# A minibinder against a DUF3006 family protein

The binder covered a surface of two parts on its target, a DUF3006 family protein from Natronomonas. One was a helical face bearing arginines and exposed hydrophobic side chains. The other was a set of strands with mixed nonpolar and polar chemistry. All structures and binding outcomes described here were computed, and none was measured.

Target sequence: MTLLSGSAVAADAGDTAVVDQVGEEYALIFVEEGGQQEGRLVETTELPEEGRHANAVLREVDGEWTYDEAETERRYEAAQSRFDELSEDL

Starting sequence of the 68-residue binder: PLTFESKAEARSFIRKYPKYLASKIGIEKAKERVKKEYKILSSAQDENGNPLNIDVKELSEEVFKKLQ

This is the structural model for those sequences.
Amino acid sequence: MTLLSGSAVAADAGDTAVVDQVGEEYALIFVEEGGQQEGRLVETTELPEEGRHANAVLREVDGEWTYDEAETERRYEAAQSRFDELSEDL
Amino acid sequence: PLTFESKAEARSFIRKYPKYLASKIGIEKAKERVKKEYKILSSAQDENGNPLNIDVKELSEEVFKKLQ
């Protein structure tokens, strides 16, 4: 019965966060909450290894942060385009 | 208006942009250009039009201090 997806959806209906800085022991992430960005310090080992870098996009799944590679790559490309636009006169 | 998809992306941009400018036009001209752009950078929004409240002056000054 696929109607049990309610508990899986509830477990998957978590926040999105973006990594700001990664230190040796702690990382600063910004959790997206209703148009606001809440800063949160977490232990670096709580982050997935692939998401231990600036601008990594994380999804909360079952109380754990998981790395969203596709969204990270999409946002990286969009950010690079903005960088080029602002500096085009150099 | 300038748009970023997240506060972390915006802050990452502010950490990189002054260094990039300094490498291209020198630190003093880079400082002048960033100061001219404070208003545009500080007023950045997310994709929904919400202000990101980026600490542009603080971040950029920290970057330039480390470059000196």

The binder's first helix spanned both parts, from target D20 and F30 on the strands to F83, L86 and L90 at the far end of the helical face. Its N-terminal loop ran beside target R82. Each mutant was made from the best design so far and compared with it.

## The helical face

With Y20F+L52S, the predicted association with the target deteriorated. Binder Y20, in the first helix, had rested against target F83, S87 and L90, while loop residue L52 grazed target Q37. The mutant could not be placed reliably, so its contacts offered no explanation, and both changes were dropped.

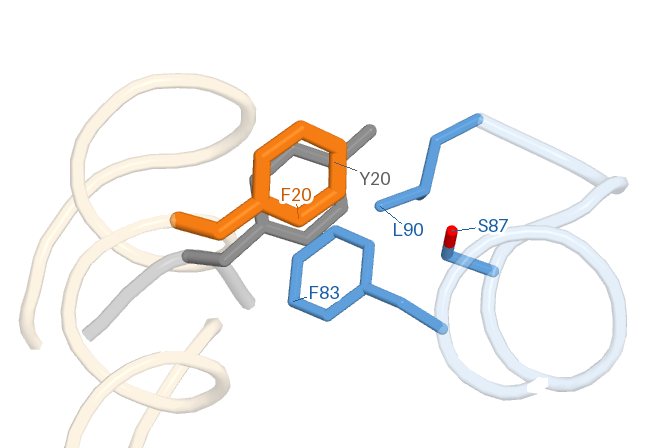
Y20F beside target F83, S87 and L90, with the old side chain in gray, the new one in orange and target residues in blue. Dashes in these pictures mark polar contacts in a single prediction; only those that persist from model to model count as bonds in the text.

Modelled binding with K16R+E37H improved greatly, and both changes were kept. In the first helix, K16 had only brushed target N55 and F83, whereas R16 lay against N55, Y76 and F83 and hydrogen-bonded to Q80. Arginine's flat, donor-rich tip probably suited this aromatic and polar site. In the second helix, H37 reached target L86 where E37 had made no lasting contact, so either change could have contributed.

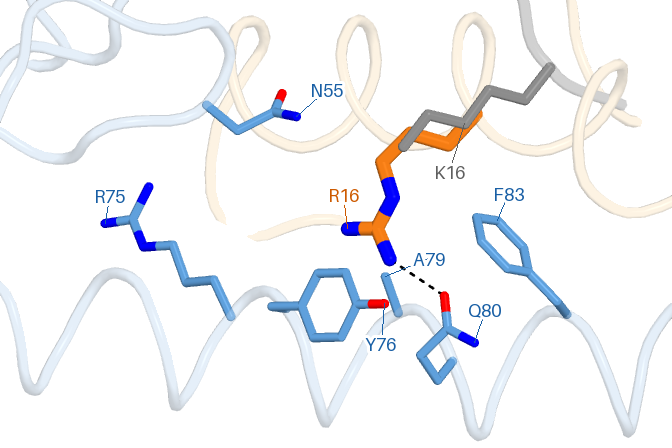
K16R among target N55, Y76, Q80 and F83.

## The N-terminal loop and its partners

The L2A substitution sharply reduced predicted affinity and was discarded. Binder L2 had touched target R82 only lightly, and alanine made no persistent contact. So faint a contact hardly accounted for the loss, though leucine's bulk may also have steadied the loop.

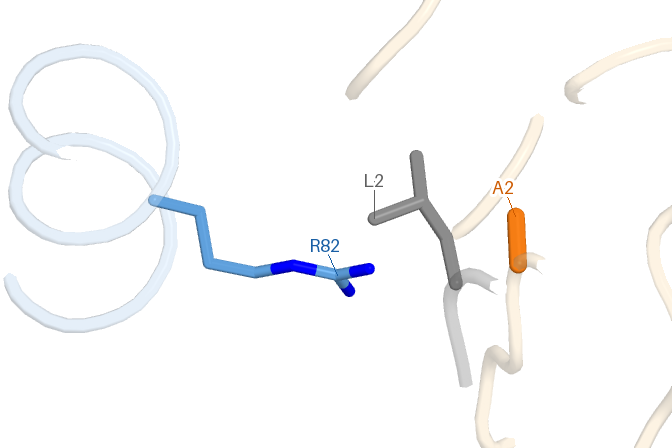
L2A near target R82.

Bearing S6I, the binder was predicted to bind less strongly, so serine stayed. S6 had hydrogen-bonded to target E32. Isoleucine touched target V18, F30 and E32 but could not make that bond, and binder E5 now lay near the like-charged E32. These polar costs may have outweighed the added nonpolar contact.

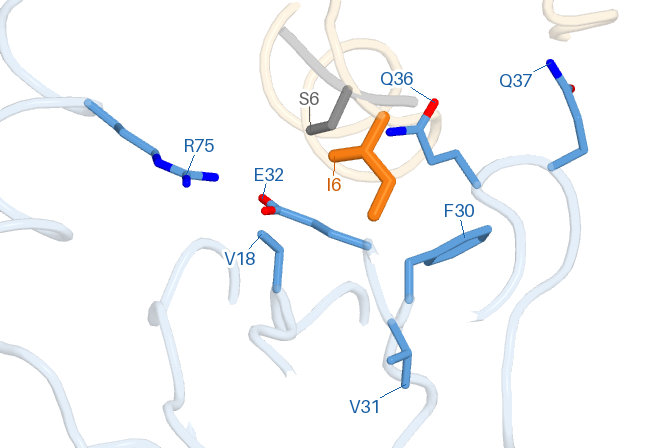
S6I with target V18, F30 and E32.

With F4Y+H37Y, the computed association deteriorated markedly, and neither change was retained. Binder Y4 leaned on target R82 as F4 had, while Y37 exchanged histidine's contact with target L86 for a hydrogen bond to D89. Binder R16 also lost its bond to target Q80. The new polar contact apparently did not compensate, although the two changes could not be judged separately.

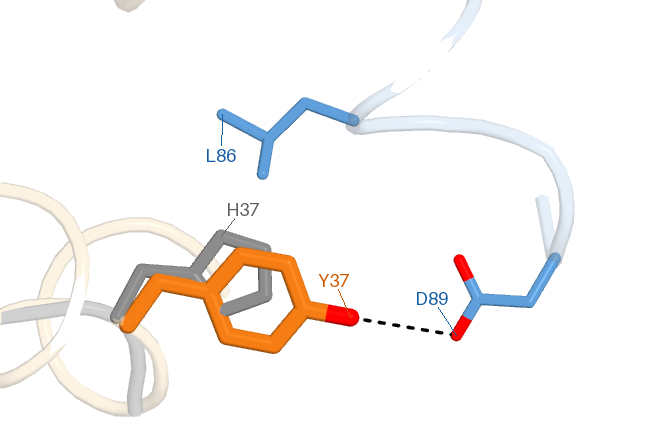
H37Y beside target L86 and D89.

Predicted binding with S6R+F13L worsened greatly, and the pair was set aside. Binder S6 had bonded to target E32, and F13, in the first helix, had nestled against target R82, F83 and L86. Leucine may have filled that site poorly, but no dependable complex emerged and the arginine could also have been responsible.

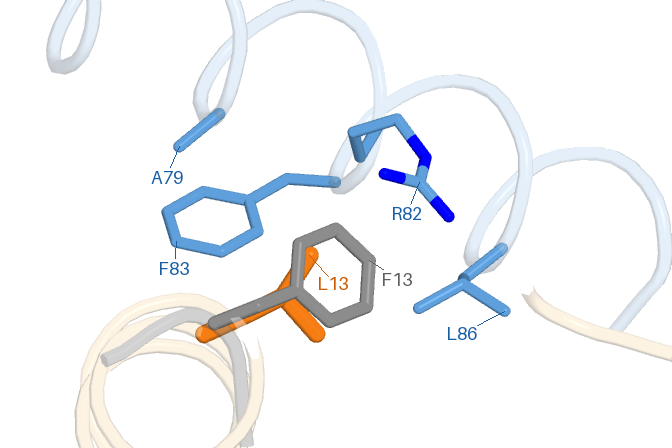
F13L among target A79, R82, F83 and L86.

## Around target L90 and behind the interface

The Y17K+K57D substitutions greatly enhanced predicted affinity, and both were carried forward. In the first helix, Y17 had contacted target F83 and L86. K17 lay along F83 and L90 and formed hydrogen bonds with S87, including its backbone, a role suited to lysine's nonpolar stem and charged tip. Position 57, in the third helix, had no regular target contact before or after. The binder also shifted, bringing L2 onto target L86 and taking S6 away from target E32, so the gain could not be assigned to one interaction.

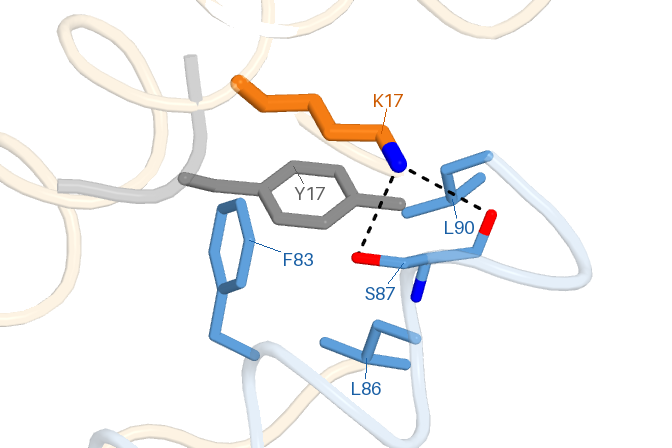
Y17K with target F83, L86, S87 and L90.

Bearing S23K+Q45V, the binder bound less strongly in the model, and the changes were dropped. Neither position, one in the first helix and one in a loop, engaged the target consistently in either form. Binder K17 even gained a hydrogen bond to the backbone of target L90, so the contacts left the decline unexplained.

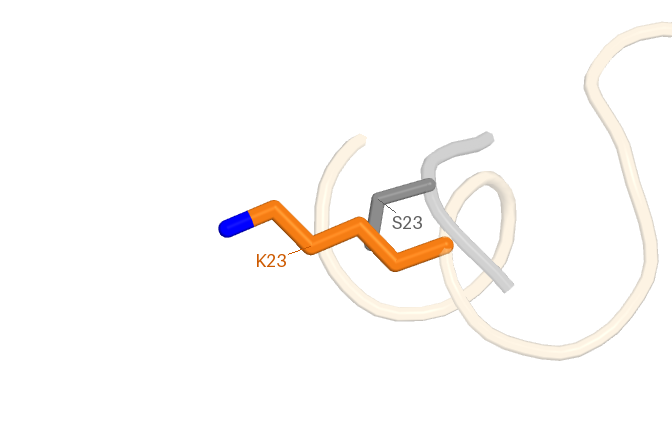
S23K, with no target residue close enough to be drawn.

With L2P+L59V, the modelled association deteriorated, and both leucines stayed. Binder L2 had been covering target L86 and L90, which proline failed to do, and binder K17 and H37 also lost touch with L90. Poorer coverage of this patch was a plausible cause, consistent with L2A. However, L59V, away from the interface in the third helix, may have contributed.

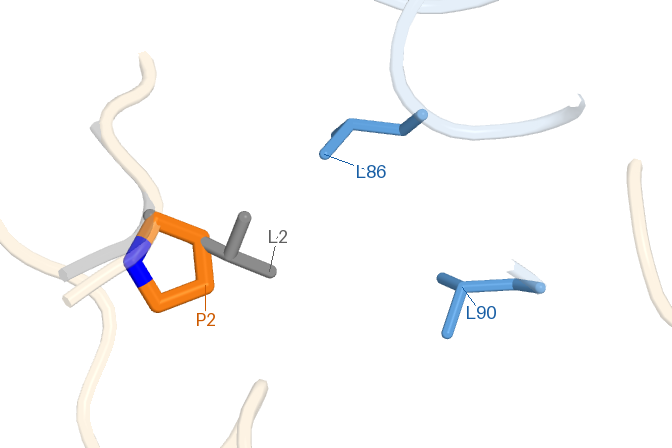
L2P near target L86 and L90.

Computed binding with V34I improved, and the change was kept. Neither side chain at this second-helix position made sustained contact with the target. The extra carbon may have filled space within the binder and supported its binding face, but the contacts did not show this.

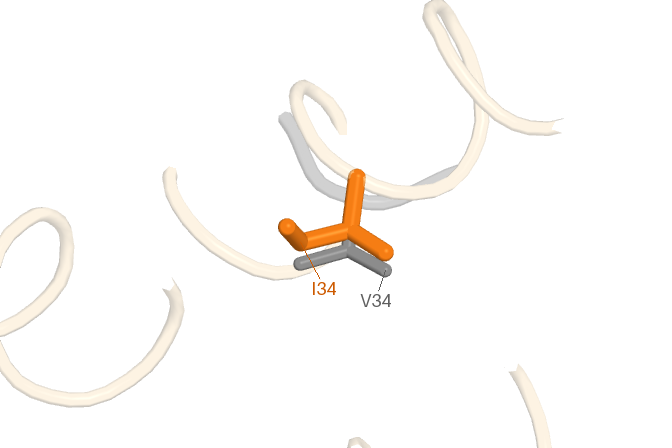
V34I, with no target residue near enough to appear.

## The middle of the binding face

The F4L+R16K substitutions greatly reduced predicted affinity and were discarded. Binder F4 had lain against target R82 and L86, whereas leucine only skimmed R82. K16 still met target F83 but lacked arginine's hydrogen bond to Q80, and backbone hydrogen bonds linking binder T3 to target R82 and binder E9 to target N55 disappeared. The result fitted a preference for arginine at 16 without isolating it.

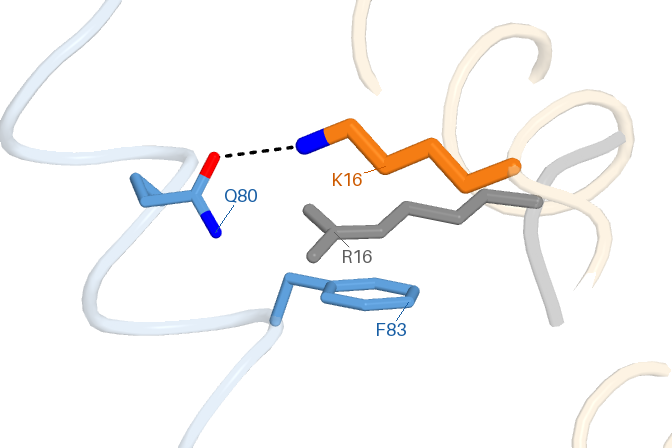
R16K beside target Q80 and F83.

Bearing F13K, the binder was expected to bind far less strongly, so phenylalanine remained. Its ring had sat against target F83, L86 and L90, and the mutant had no trustworthy placement. Lysine presumably could not replace that broad hydrophobic surface, and it would have brought a charge into a nonpolar site.

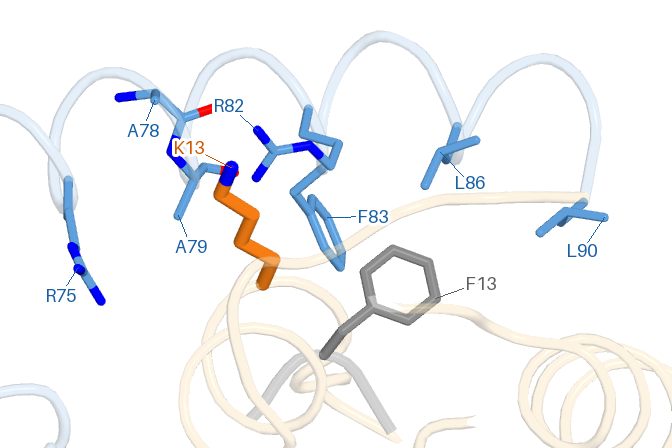
F13K laid onto the earlier design's pose, with target R82, F83, L86 and L90.

## The strands and the adjoining loop

With R15Y, the predicted association deteriorated steeply, and the change was rejected. From the first helix, binder R15 had formed a salt bridge with target D20 and a hydrogen bond with Q21. Tyrosine held on to neither, and the salt bridge from binder E5 to target R75 also vanished. This acidic site appeared to need a long, positively charged partner.

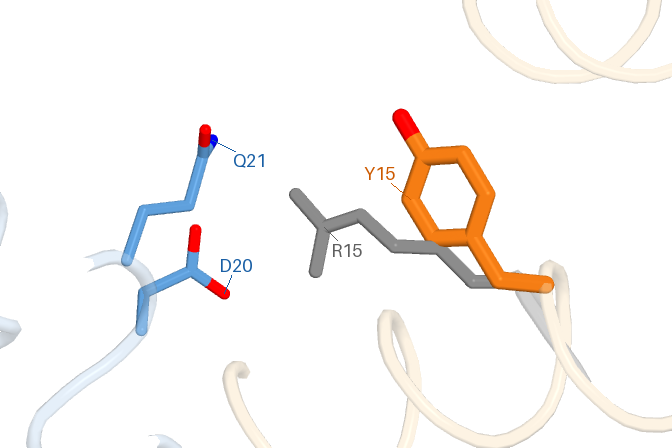
R15Y beside target D20 and Q21.

Modelled binding with N50L+L52E worsened greatly, and neither change was kept. In a binder loop, N50 had rested on target G35 and L52 had brushed Q37. Glutamate may have been unwelcome near this acidic target, or asparagine may have shaped the loop, but the complex was too uncertain to tell.

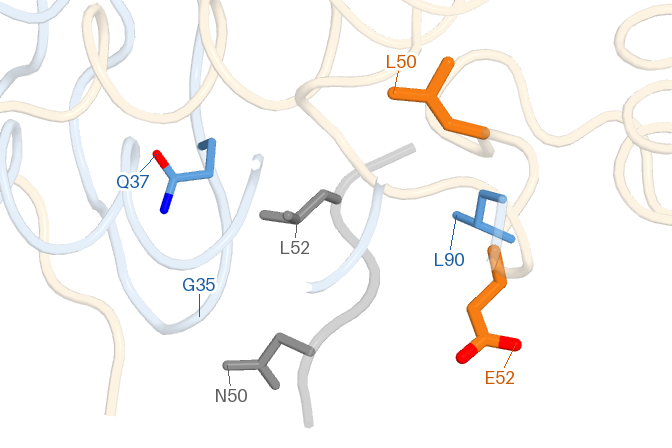
N50L+L52E laid onto the earlier design's pose, with target G35, Q37 and L90.

The A8P+L52F substitutions were roughly neutral for predicted affinity and were not adopted. Near the start of the first helix, where proline is often tolerated, P8 added target V19 and F30 to alanine's contacts with V18 and D20. F52 met target Q37 more fully than leucine had. Losses elsewhere, including hydrogen bonds from binder T3 to target R82 and binder R15 to target Q21, may have offset these gains.

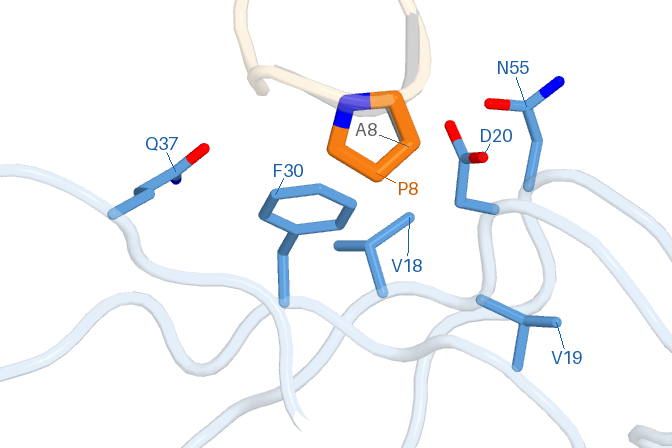
A8P among target V18, V19, D20 and F30.

Bearing K7G+L52F, the binder was predicted to bind much less strongly, and the pair was dropped. Binder K7 had stretched across target F30 and Q37, whereas glycine merely grazed D20, and this time F52 found no lasting partner. Since L52F had appeared in a neutral mutant, suspicion fell on glycine, which removed a long side chain and could have loosened the helix.

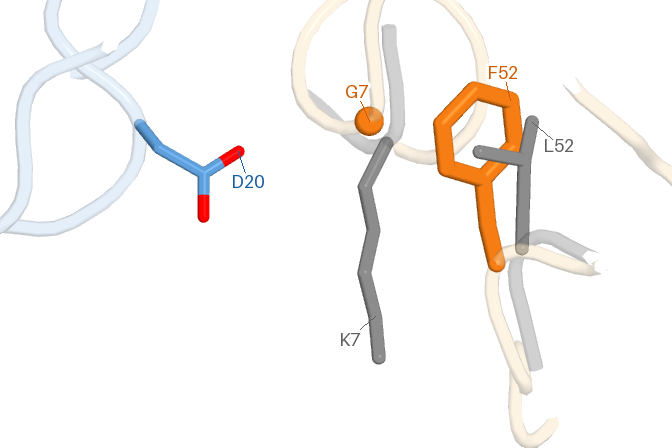
K7G+L52F, with the old binder laid onto the new pose and target D20 drawn.

## The hydrophobic patch

With F13V+L21I, the computed association deteriorated severely, and both changes were discarded. In the binder's first helix, F13 had covered target F83, L86 and L90, while L21 had only skirted L90. No reliable arrangement was found, as with the other mutants lacking F13. Valine was probably too small, though the two β-branched residues might also have weakened the helix.

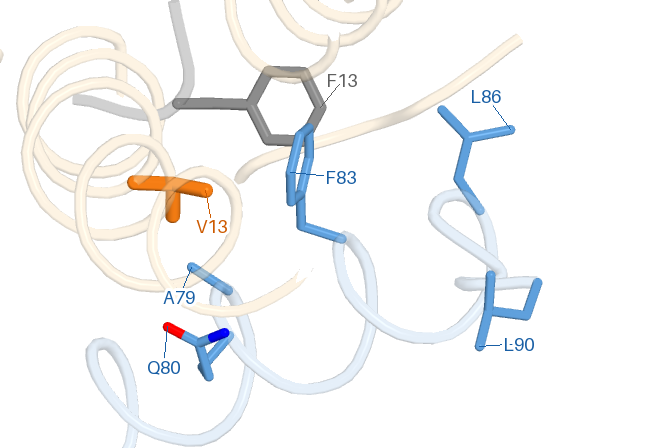
F13V with target F83, L86 and L90.

## The interface as a whole

The best design overall carried K16R+Y17K+V34I+E37H+K57D. It was predicted to bind far more strongly than the starting design, with a confidently modelled interface.

Final sequence: PLTFESKAEARSFIRRKPKYLASKIGIEKAKERIKKHYKILSSAQDENGNPLNIDVDELSEEVFKKLQ

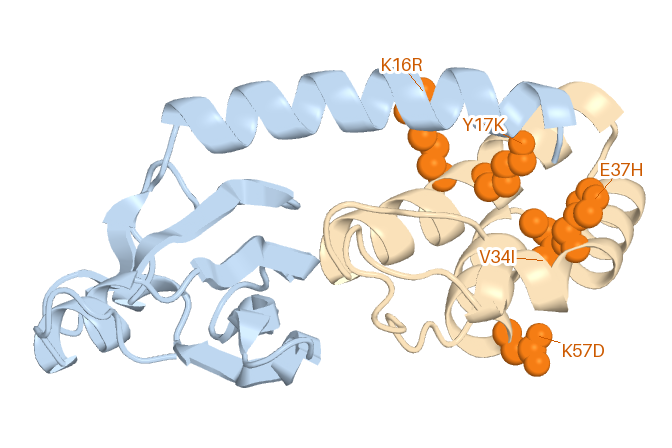
The final complex, with the target in pale blue, the binder in pale orange and side chains that differ from the start as orange spheres.

The predictions favored hydrophobic cover for target F83, L86 and L90, centered on an aromatic F13 and flanked by binder L2 and F4. Around it they favored long basic side chains: binder R15 for target D20 and Q21, R16 for Q80 and F83, K17 for S87 and L90, and K7 across F30 and Q37. Binder H37 beside target L90 and I34 behind the interface completed the preferred set. The support was most direct for positions 2, 6, 13, 15 and 34, each of which was changed alone.

The predictions weighed against shrinking binder L2, putting charge or a smaller side chain at 13, removing the positive charge at 15, and replacing the small, polar S6 with a bulky residue. Extra contact alone was no guarantee of better predicted binding. What the models favored was nonpolar bulk on the target's hydrophobic patch, with charged, hydrogen-bonding tips reaching the polar groups around it.